Mutating a nanobody against a J domain-containing protein

The target is a J domain-containing protein from Bacteroidota: MANRFLTGYKTYNTKDGYGNPSEWKKAFQQRMSVDEAKGILSSGEKTPHEILGVSKDATTKQIKTAYHNLLHIWHPDKNPDRLEEATTMTRKIVAAYTLLTE

The starting nanobody, numbered sequentially like the target, is: EVQLQASGGGLVQAGGSLRLSCAASRSDLSNNVVGWYRQAPGKQRELVASIGPAGVAQYPDSVKGRFAISRDNAENTVYLQMNSLKPEDTAVYYCNTFDDDGRPFWGQGTQVTVSS

Backbone model:
């Protein structure tokens, strides 16, 4: 069964072999609610800032930059040998970003 | 133009340790996530560690507890400490980061060979 979290993601060919992270961000911007994000992170020990690897004092720009970088790194299409782990991490990354930008 | 150089690879016996370095020129690594990847023959390149601007690391389960990523922003360098090395860790290791537009940049790889 296809992973529902990946619905709406696009993979774009580039000369570097990886998709454009900004296009992925557009595809997912409006798909996760605050309530869904809280649910995903409720069992974890890491804060949204810790998940994105930014300081508590991070600006909105710094939060967006880290989010964009981590989505590129952890996307399931770039981690085919660990699809479940990559999908879980990607969900946490999106959830953390959702909560920090609400 | 960002230029990344991964170094520190070599031949090591199983159980040994190596420390890899990723140094950047013409760009400040401190504002972006840096990742270490590896690629073994016949396999796709896979992430082994990432570190955010605040120094918080993430690891896949396959290396958790054995590898440690760190950054030294004063030296504009990111390190990968690899301990308890296994023959399965044999690969070319690469580092990557991103420019201000989110485009990934890769360094040249460094060969790590772990003999039994």
């Amino acid at each position: 069964m296809a992973n529902r979290f990946l619905t709406g993601y696009k993979t774009y060919n580039t000369k570097d072999g990886y998709g454009n992270p900004s296009e992925w961000k557009k595809a997912f911007q409006q798909r996760m609610s605050v309530d869904e994000a809280k649910g995903i992170l409720s069992s974890g020990e890491k804060t949204p800032h810790e998940i994105l690897g930014v300081s508590k004092d991070a600006t909105t720009k710094q939060i967006k930059t880290a989010y964009h970088n981590l989505l590129h790194i952890w996307h399931p299409d770039k981690n085919p040998d660990r699809l479940e782990e990559a999908t879980t991490m990607t969900r946490k990354i999106v959830a953390a970003y959702t909560l920090l930008t609400e | 133009e960002v230029q990344l150089q991964a170094s520190g690879g070599g031949l090591v016996q199983a159980g040994g340790s190596l420390r890899l370095s990723c140094a950047a020129s013409r760009s400040d690594l401190s504002n972006n996530v840096v990742g270490w990847y590896r690629q073994a023959p016949g396999k796709q390149r896979e992430l082994v560690a990432s570190i955010g601007p605040a120094g918080v690391a993430q690891y896949p389960d396959s290396v958790k507890g054995r590898f440690a990523i760190s950054r030294d922003n004063a030296e504009n360098t990111v390190y990968l400490q690899m301990n308890s090395l296994k023959p399965e860790d044999t690969a070319v290791y690469y580092c990557n980061t991103f420019d201000d537009d989110g485009r990934p940049f890769w360094g040249q790889g460094t060969q790590v060979t772990v003999s039994s």

All structures and outcomes here are computed rather than measured, and may not reflect real binding.

Problem. Claim: Tyr59Thr+Phe98Asn, in CDR2 and CDR3, makes a better binder than the starting design. Agree or disagree?

Solution. Disagree; predicted binding is far worse, with no reliable pose. Binder Tyr59 only grazes the target, whereas Phe98 rests against the target's helical Asn69, His72 and Ile73. A small polar asparagine probably cannot replace that ring, though either mutation could be responsible. The starting design remains the current lead.

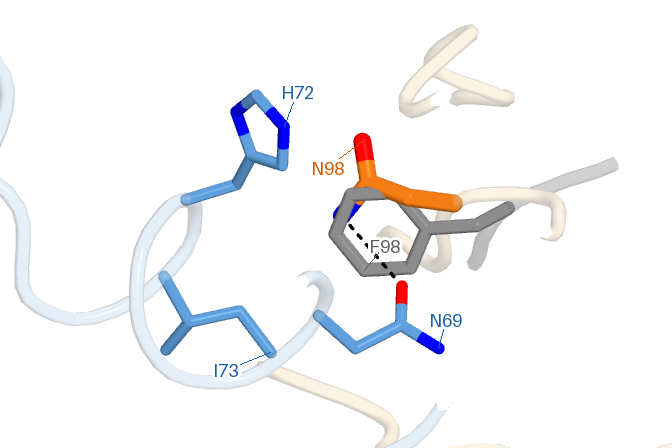
Phe98Asn beside target Asn69, His72 and Ile73, with the old side chain gray, the new one orange and target residues blue. The close-ups each come from a single predicted structure, whose polar contacts are dashed; the text goes by what most predictions agree on, which may be fewer bonds.

Problem. Does Val33Thr+Phe98Tyr, in CDR1 and CDR3, disrupt association with the target?

Solution. Yes, predicted association is weaker. Like valine, Thr33 packs against target Asn69, Leu70 and Ile73 and forms a backbone hydrogen bond to Asn69. Tyr98 keeps target His72 and Ile73 but loses Asn69, and binder Pro104 loses His72. Each mutation adds a hydroxyl, which may suit this partly hydrophobic surface poorly.

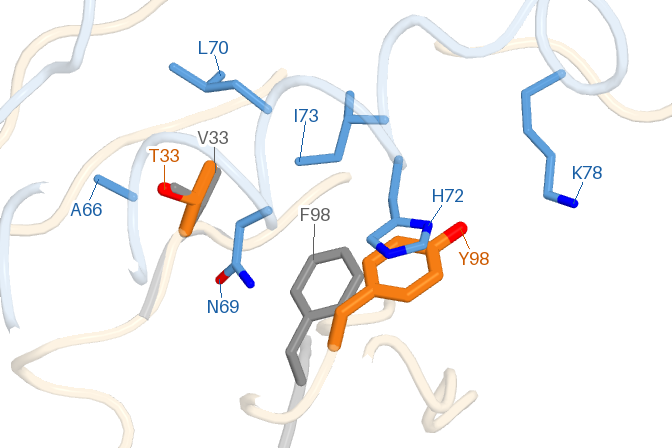
Val33Thr+Phe98Tyr with target Asn69, Leu70, His72 and Ile73.

Problem. In brief, what is the expected effect of Pro53Glu, in CDR2, on binding?

Solution. It is expected to diminish binding greatly, and no dependable pose emerges. Binder Pro53 only brushes the target's Gly53 and Val54 loop, so lost contacts explain little. Its rigid ring may shape CDR2 in a way that flexible, charged glutamate cannot.

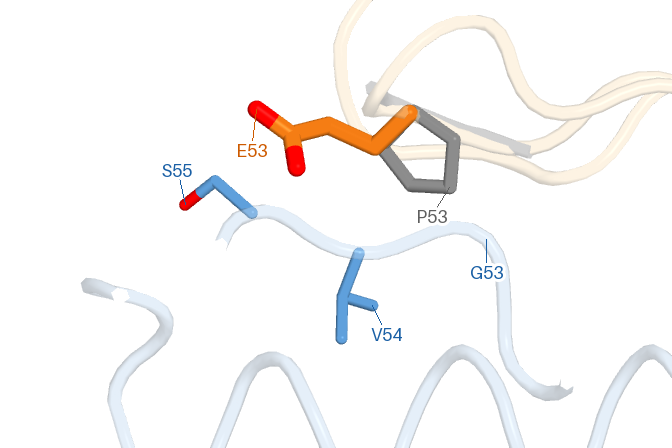
Pro53Glu laid onto the current lead's pose, near target Gly53, Val54 and Ser55.

Problem. Would you keep the CDR2 variant Pro53Val or drop it?

Solution. Drop it; predicted binding suffers, though less than with glutamate. Val53 gains a backbone hydrogen bond with target Gly53, and binder Ser50 now packs against target Ile73. These gains do not explain the decline, which again suggests that proline matters for loop shape.

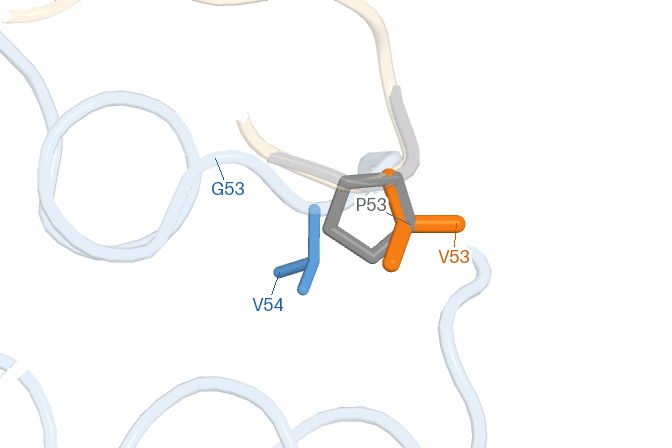
Pro53Val near target Gly53 and Val54.

Problem. Claim: Val33Pro+Gly52Ser, in CDR1 and CDR2, binds better than the current lead. Agree or disagree?

Solution. Disagree; it is predicted to bind far worse and has no convincing pose. Proline lacks a backbone NH and could upset the hydrogen bond from binder position 33 to target Asn69. Serine adds a side chain where binder Gly52 skims target Gly53. Either change might do the damage.

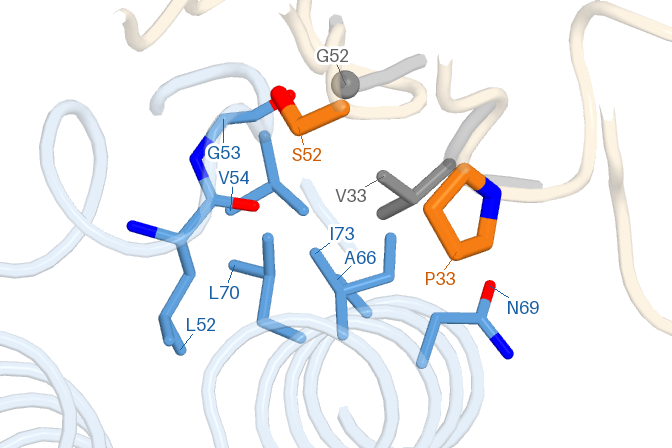
Val33Pro+Gly52Ser laid onto the current lead's pose, with target Gly53, Asn69, Leu70 and Ile73.

Problem. Does Val33Ile, in CDR1, disrupt association with the target?

Solution. Yes, predicted association is severely disrupted, leaving no trustworthy pose. Isoleucine is hydrophobic and branched like valine, and just one carbon larger. Binder Val33 therefore seems to fit target Asn69, Leu70 and Ile73 with little tolerance for another shape.

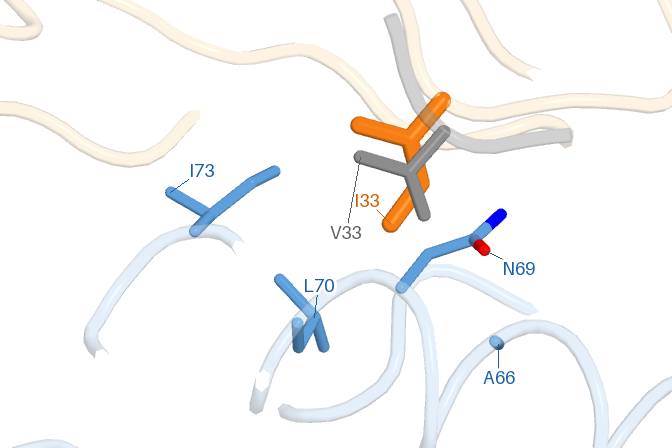
Val33Ile with target Ala66, Asn69, Leu70 and Ile73.

Problem. In brief, how is Asn32Phe+Gln58His, in CDR1 and CDR2, expected to affect binding?

Solution. It is expected to have about no effect. Binder Asn32 hardly reaches the target, while Phe32 packs against Thr65. His58 keeps glutamine's hydrogen bonds to target Lys46 and the Ile51 backbone, along with its Met89 contact, and adds packing against Lys46, Ile51 and Trp74. Binder Ser50 also gains a hydrogen bond to Trp74. The added contacts bring no clear benefit, so neither mutation is adopted.

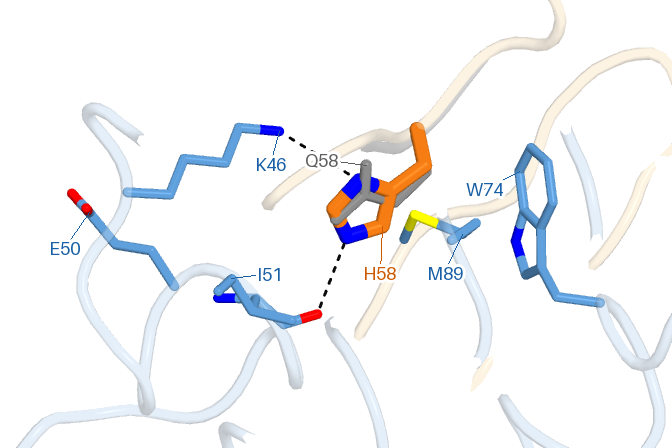
Gln58His with target Lys46, Ile51, Trp74 and Met89.

Problem. Would you keep the CDR3 variant Gly102Asp or drop it?

Solution. Drop it; predicted binding suffers badly, and the pose becomes uncertain. Binder Gly102 makes only glancing contact with target Pro21, which does not explain the loss. The loop may need glycine's backbone freedom, or may not accommodate a charged side chain here.

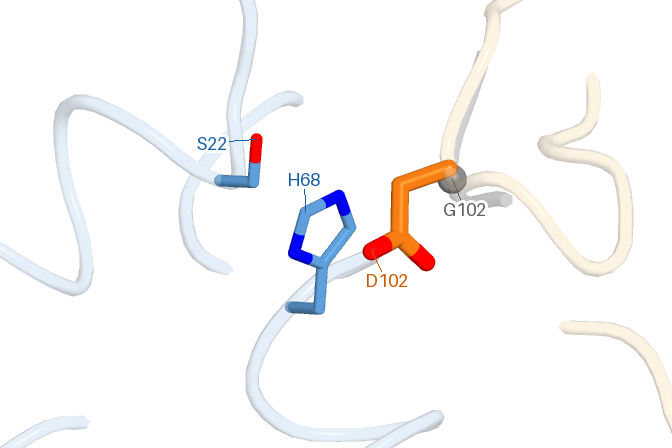
Gly102Asp laid onto the current lead's pose, near target Ser22 and His68.

Problem. Claim: Val56His+Gln58His, both in CDR2, binds better than the current lead. Agree or disagree?

Solution. Agree, it is predicted to bind better and becomes the current lead. Binder Val56 packs only against target Gly53, whereas the larger, polar His56 also reaches Glu50. His58 makes the same contacts as before, and binder Ser50 packs against target Ile73 and hydrogen-bonds to Trp74. Since His58 gave no gain alongside Phe32, His56 may be the difference, but it is not tested alone.

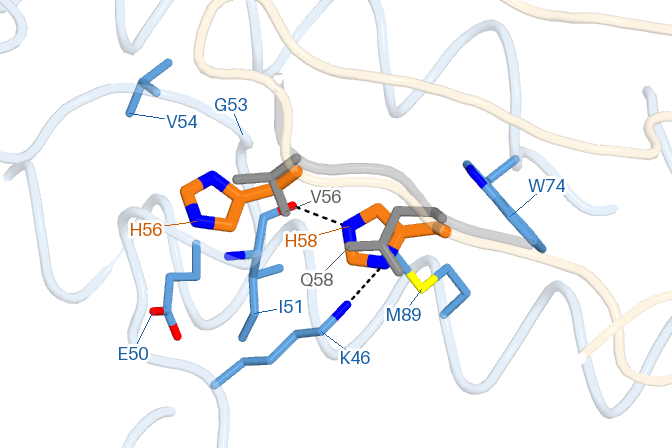
Val56His+Gln58His with target Lys46, Glu50, Ile51, Gly53, Trp74 and Met89.

Problem. Does Val33Leu+Ala54Pro, in CDR1 and CDR2, disrupt association with the target?

Solution. Yes, predicted association is much weaker, with no credible pose. Leucine may crowd the site of binder Val33, which in the current lead also touches target Ala66. Binder Ala54 packs against target Val54 and Ser55 and shares a backbone hydrogen bond with Gly53, a pairing that proline could break. Their separate effects are unknown.

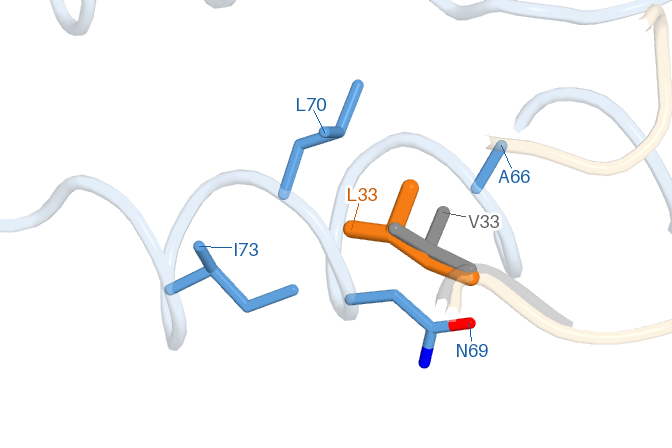
Val33Leu laid onto the current lead's pose, with target Ala66, Asn69, Leu70 and Ile73.

Problem. In brief, what is the expected effect of Pro104Glu, in CDR3, on binding?

Solution. It is expected to enhance binding, and the variant becomes the current lead. Binder Pro104 simply packs against target His72. Glu104 keeps that packing and adds a hydrogen bond, a natural pairing of carboxylate and imidazole. That bond plausibly accounts for the gain, even though binder Val33 loses contact with target Ala66.

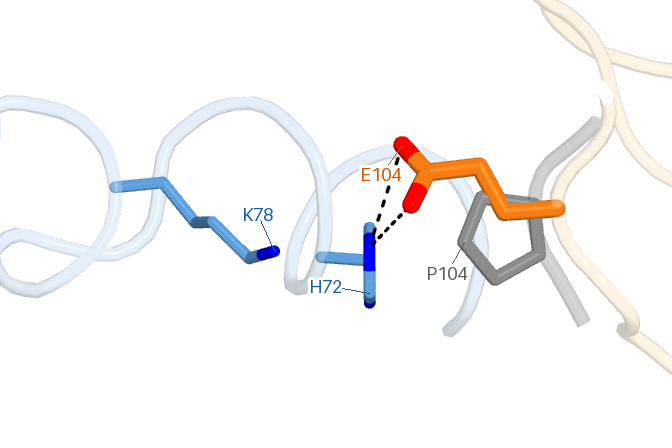
Pro104Glu with target His72 and Lys78.

Problem. Would you keep the CDR1 variant Asn32His or drop it?

Solution. Either way; predicted binding hardly shifts, and the current lead keeps Asn32. That residue lightly touches target Thr65 and Asn69, while His32 hydrogen-bonds to Asn69. A bond at the interface's edge may do little more than replace one to water.

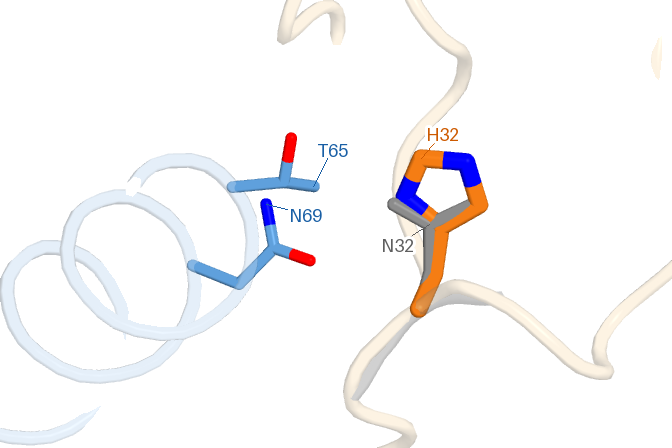
Asn32His with target Thr65 and Asn69.

Problem. Claim: Asn32Leu+Pro53Tyr, in CDR1 and CDR2, binds better than the current lead. Agree or disagree?

Solution. Disagree; predicted binding is far worse, and no pose is assured. Both original residues make only faint contact with the target. Binder position 32 has tolerated other side chains while position 53 has not, so losing proline is the likelier cause, though this pair cannot establish it.

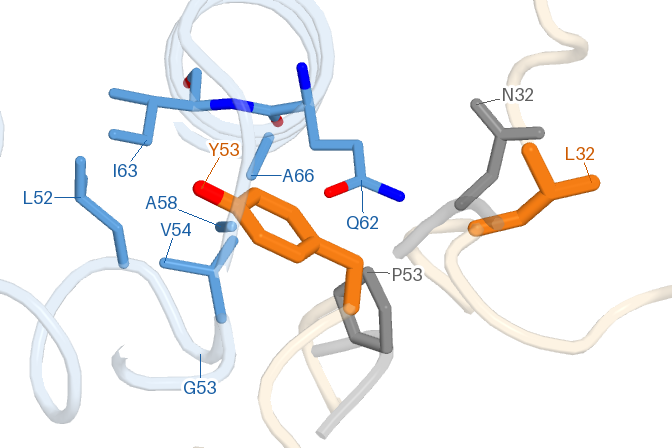
Asn32Leu+Pro53Tyr laid onto the current lead's pose, with target Gly53, Val54, Gln62 and Ala66.

Problem. Does Leu29Ile, in CDR1, disrupt association with the target?

Solution. No, predicted association is promoted, making this the current lead. Neither leucine nor isoleucine has lasting contact with the target, but binder Val33 regains its packing against target Ala66. The effect is presumably indirect, perhaps through the way CDR1 settles.

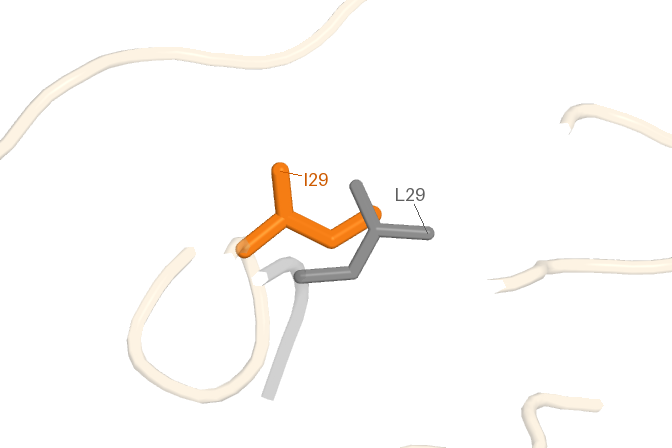
Leu29Ile, with no target residue close enough to be drawn.

Problem. In brief, how is His58Leu+Tyr59Ile, both in CDR2, expected to affect binding?

Solution. It is expected to enhance binding, and both mutations enter the current lead. Leu58 gives up histidine's hydrogen bonds and its contact with target Ile51. It still packs against target Lys46, Trp74 and Met89, and now reaches Ile93. Ile59, like tyrosine, only skirts target Trp74 and Glu85. A better hydrophobic fit at binder position 58 is a reasonable explanation, though Ile59 may contribute.

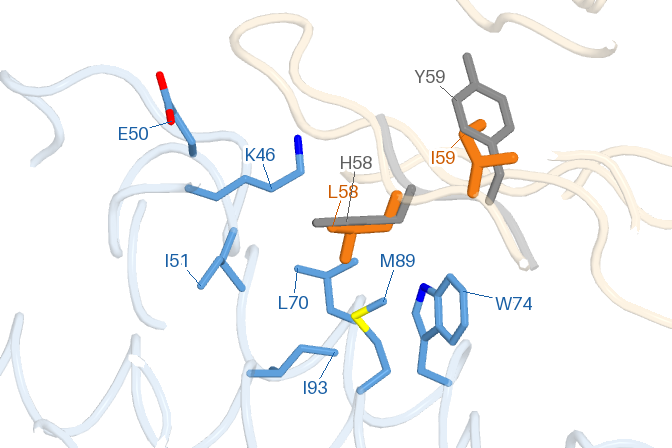
His58Leu+Tyr59Ile with target Lys46, Ile51, Trp74, Met89 and Ile93.

Problem. Would you keep the CDR2 variant Gly52Tyr or drop it?

Solution. Drop it; predicted binding falls steeply, with no reliable pose. Binder Gly52 just brushes target Leu52 and Gly53. Since the variant containing Ser52 also fared badly, this position may lack room for a side chain or need glycine's flexibility.

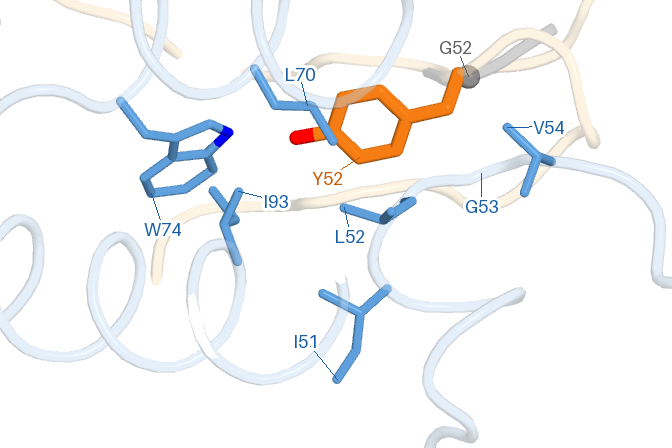
Gly52Tyr laid onto the current lead's pose, with target Leu52, Gly53, Leu70 and Trp74.

The best design carries Leu29Ile+Val56His+Gln58Leu+Tyr59Ile+Pro104Glu. It is predicted to bind far better than the starting design, with a confidently modelled interface.

Its sequence is: EVQLQASGGGLVQAGGSLRLSCAASRSDISNNVVGWYRQAPGKQRELVASIGPAGHALIPDSVKGRFAISRDNAENTVYLQMNSLKPEDTAVYYCNTFDDDGREFWGQGTQVTVSS

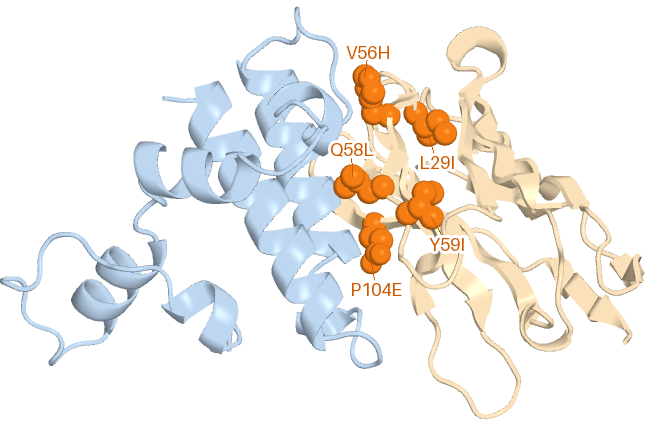
The final complex, with the target pale blue, the binder pale orange and side chains that differ from the start as orange spheres.

Along the target helix from Ala66 to Ile73, the predictions favor valine at binder position 33, phenylalanine at 98 and a hydrogen-bonding glutamate at 104 facing His72. Isoleucine at 29 seems to help indirectly. Against target Trp74, Met89 and Ile93 they favor hydrophobic Leu58, introduced with Ile59, while His56 covers target Glu50 and Gly53. Binder Ala54 pairs its backbone with that same Gly53.

Unmutated residues complete the modelled interface. Binder Leu47, Ser50 and Pro60 meet the target's Ile73 and Trp74 patch, and Glu46 forms a salt bridge with target Arg82, which also hydrogen-bonds to binder Ser62. Binder Asp61 contacts target Glu85 despite their like charges.

The predictions argue against replacing binder Val33, even conservatively, or Gly52, Pro53 and Gly102, despite their scant contact. Changes to Phe98 and Ala54 also fare poorly, though they are tested only in pairs. Extra contacts from position 32 bring no predicted benefit.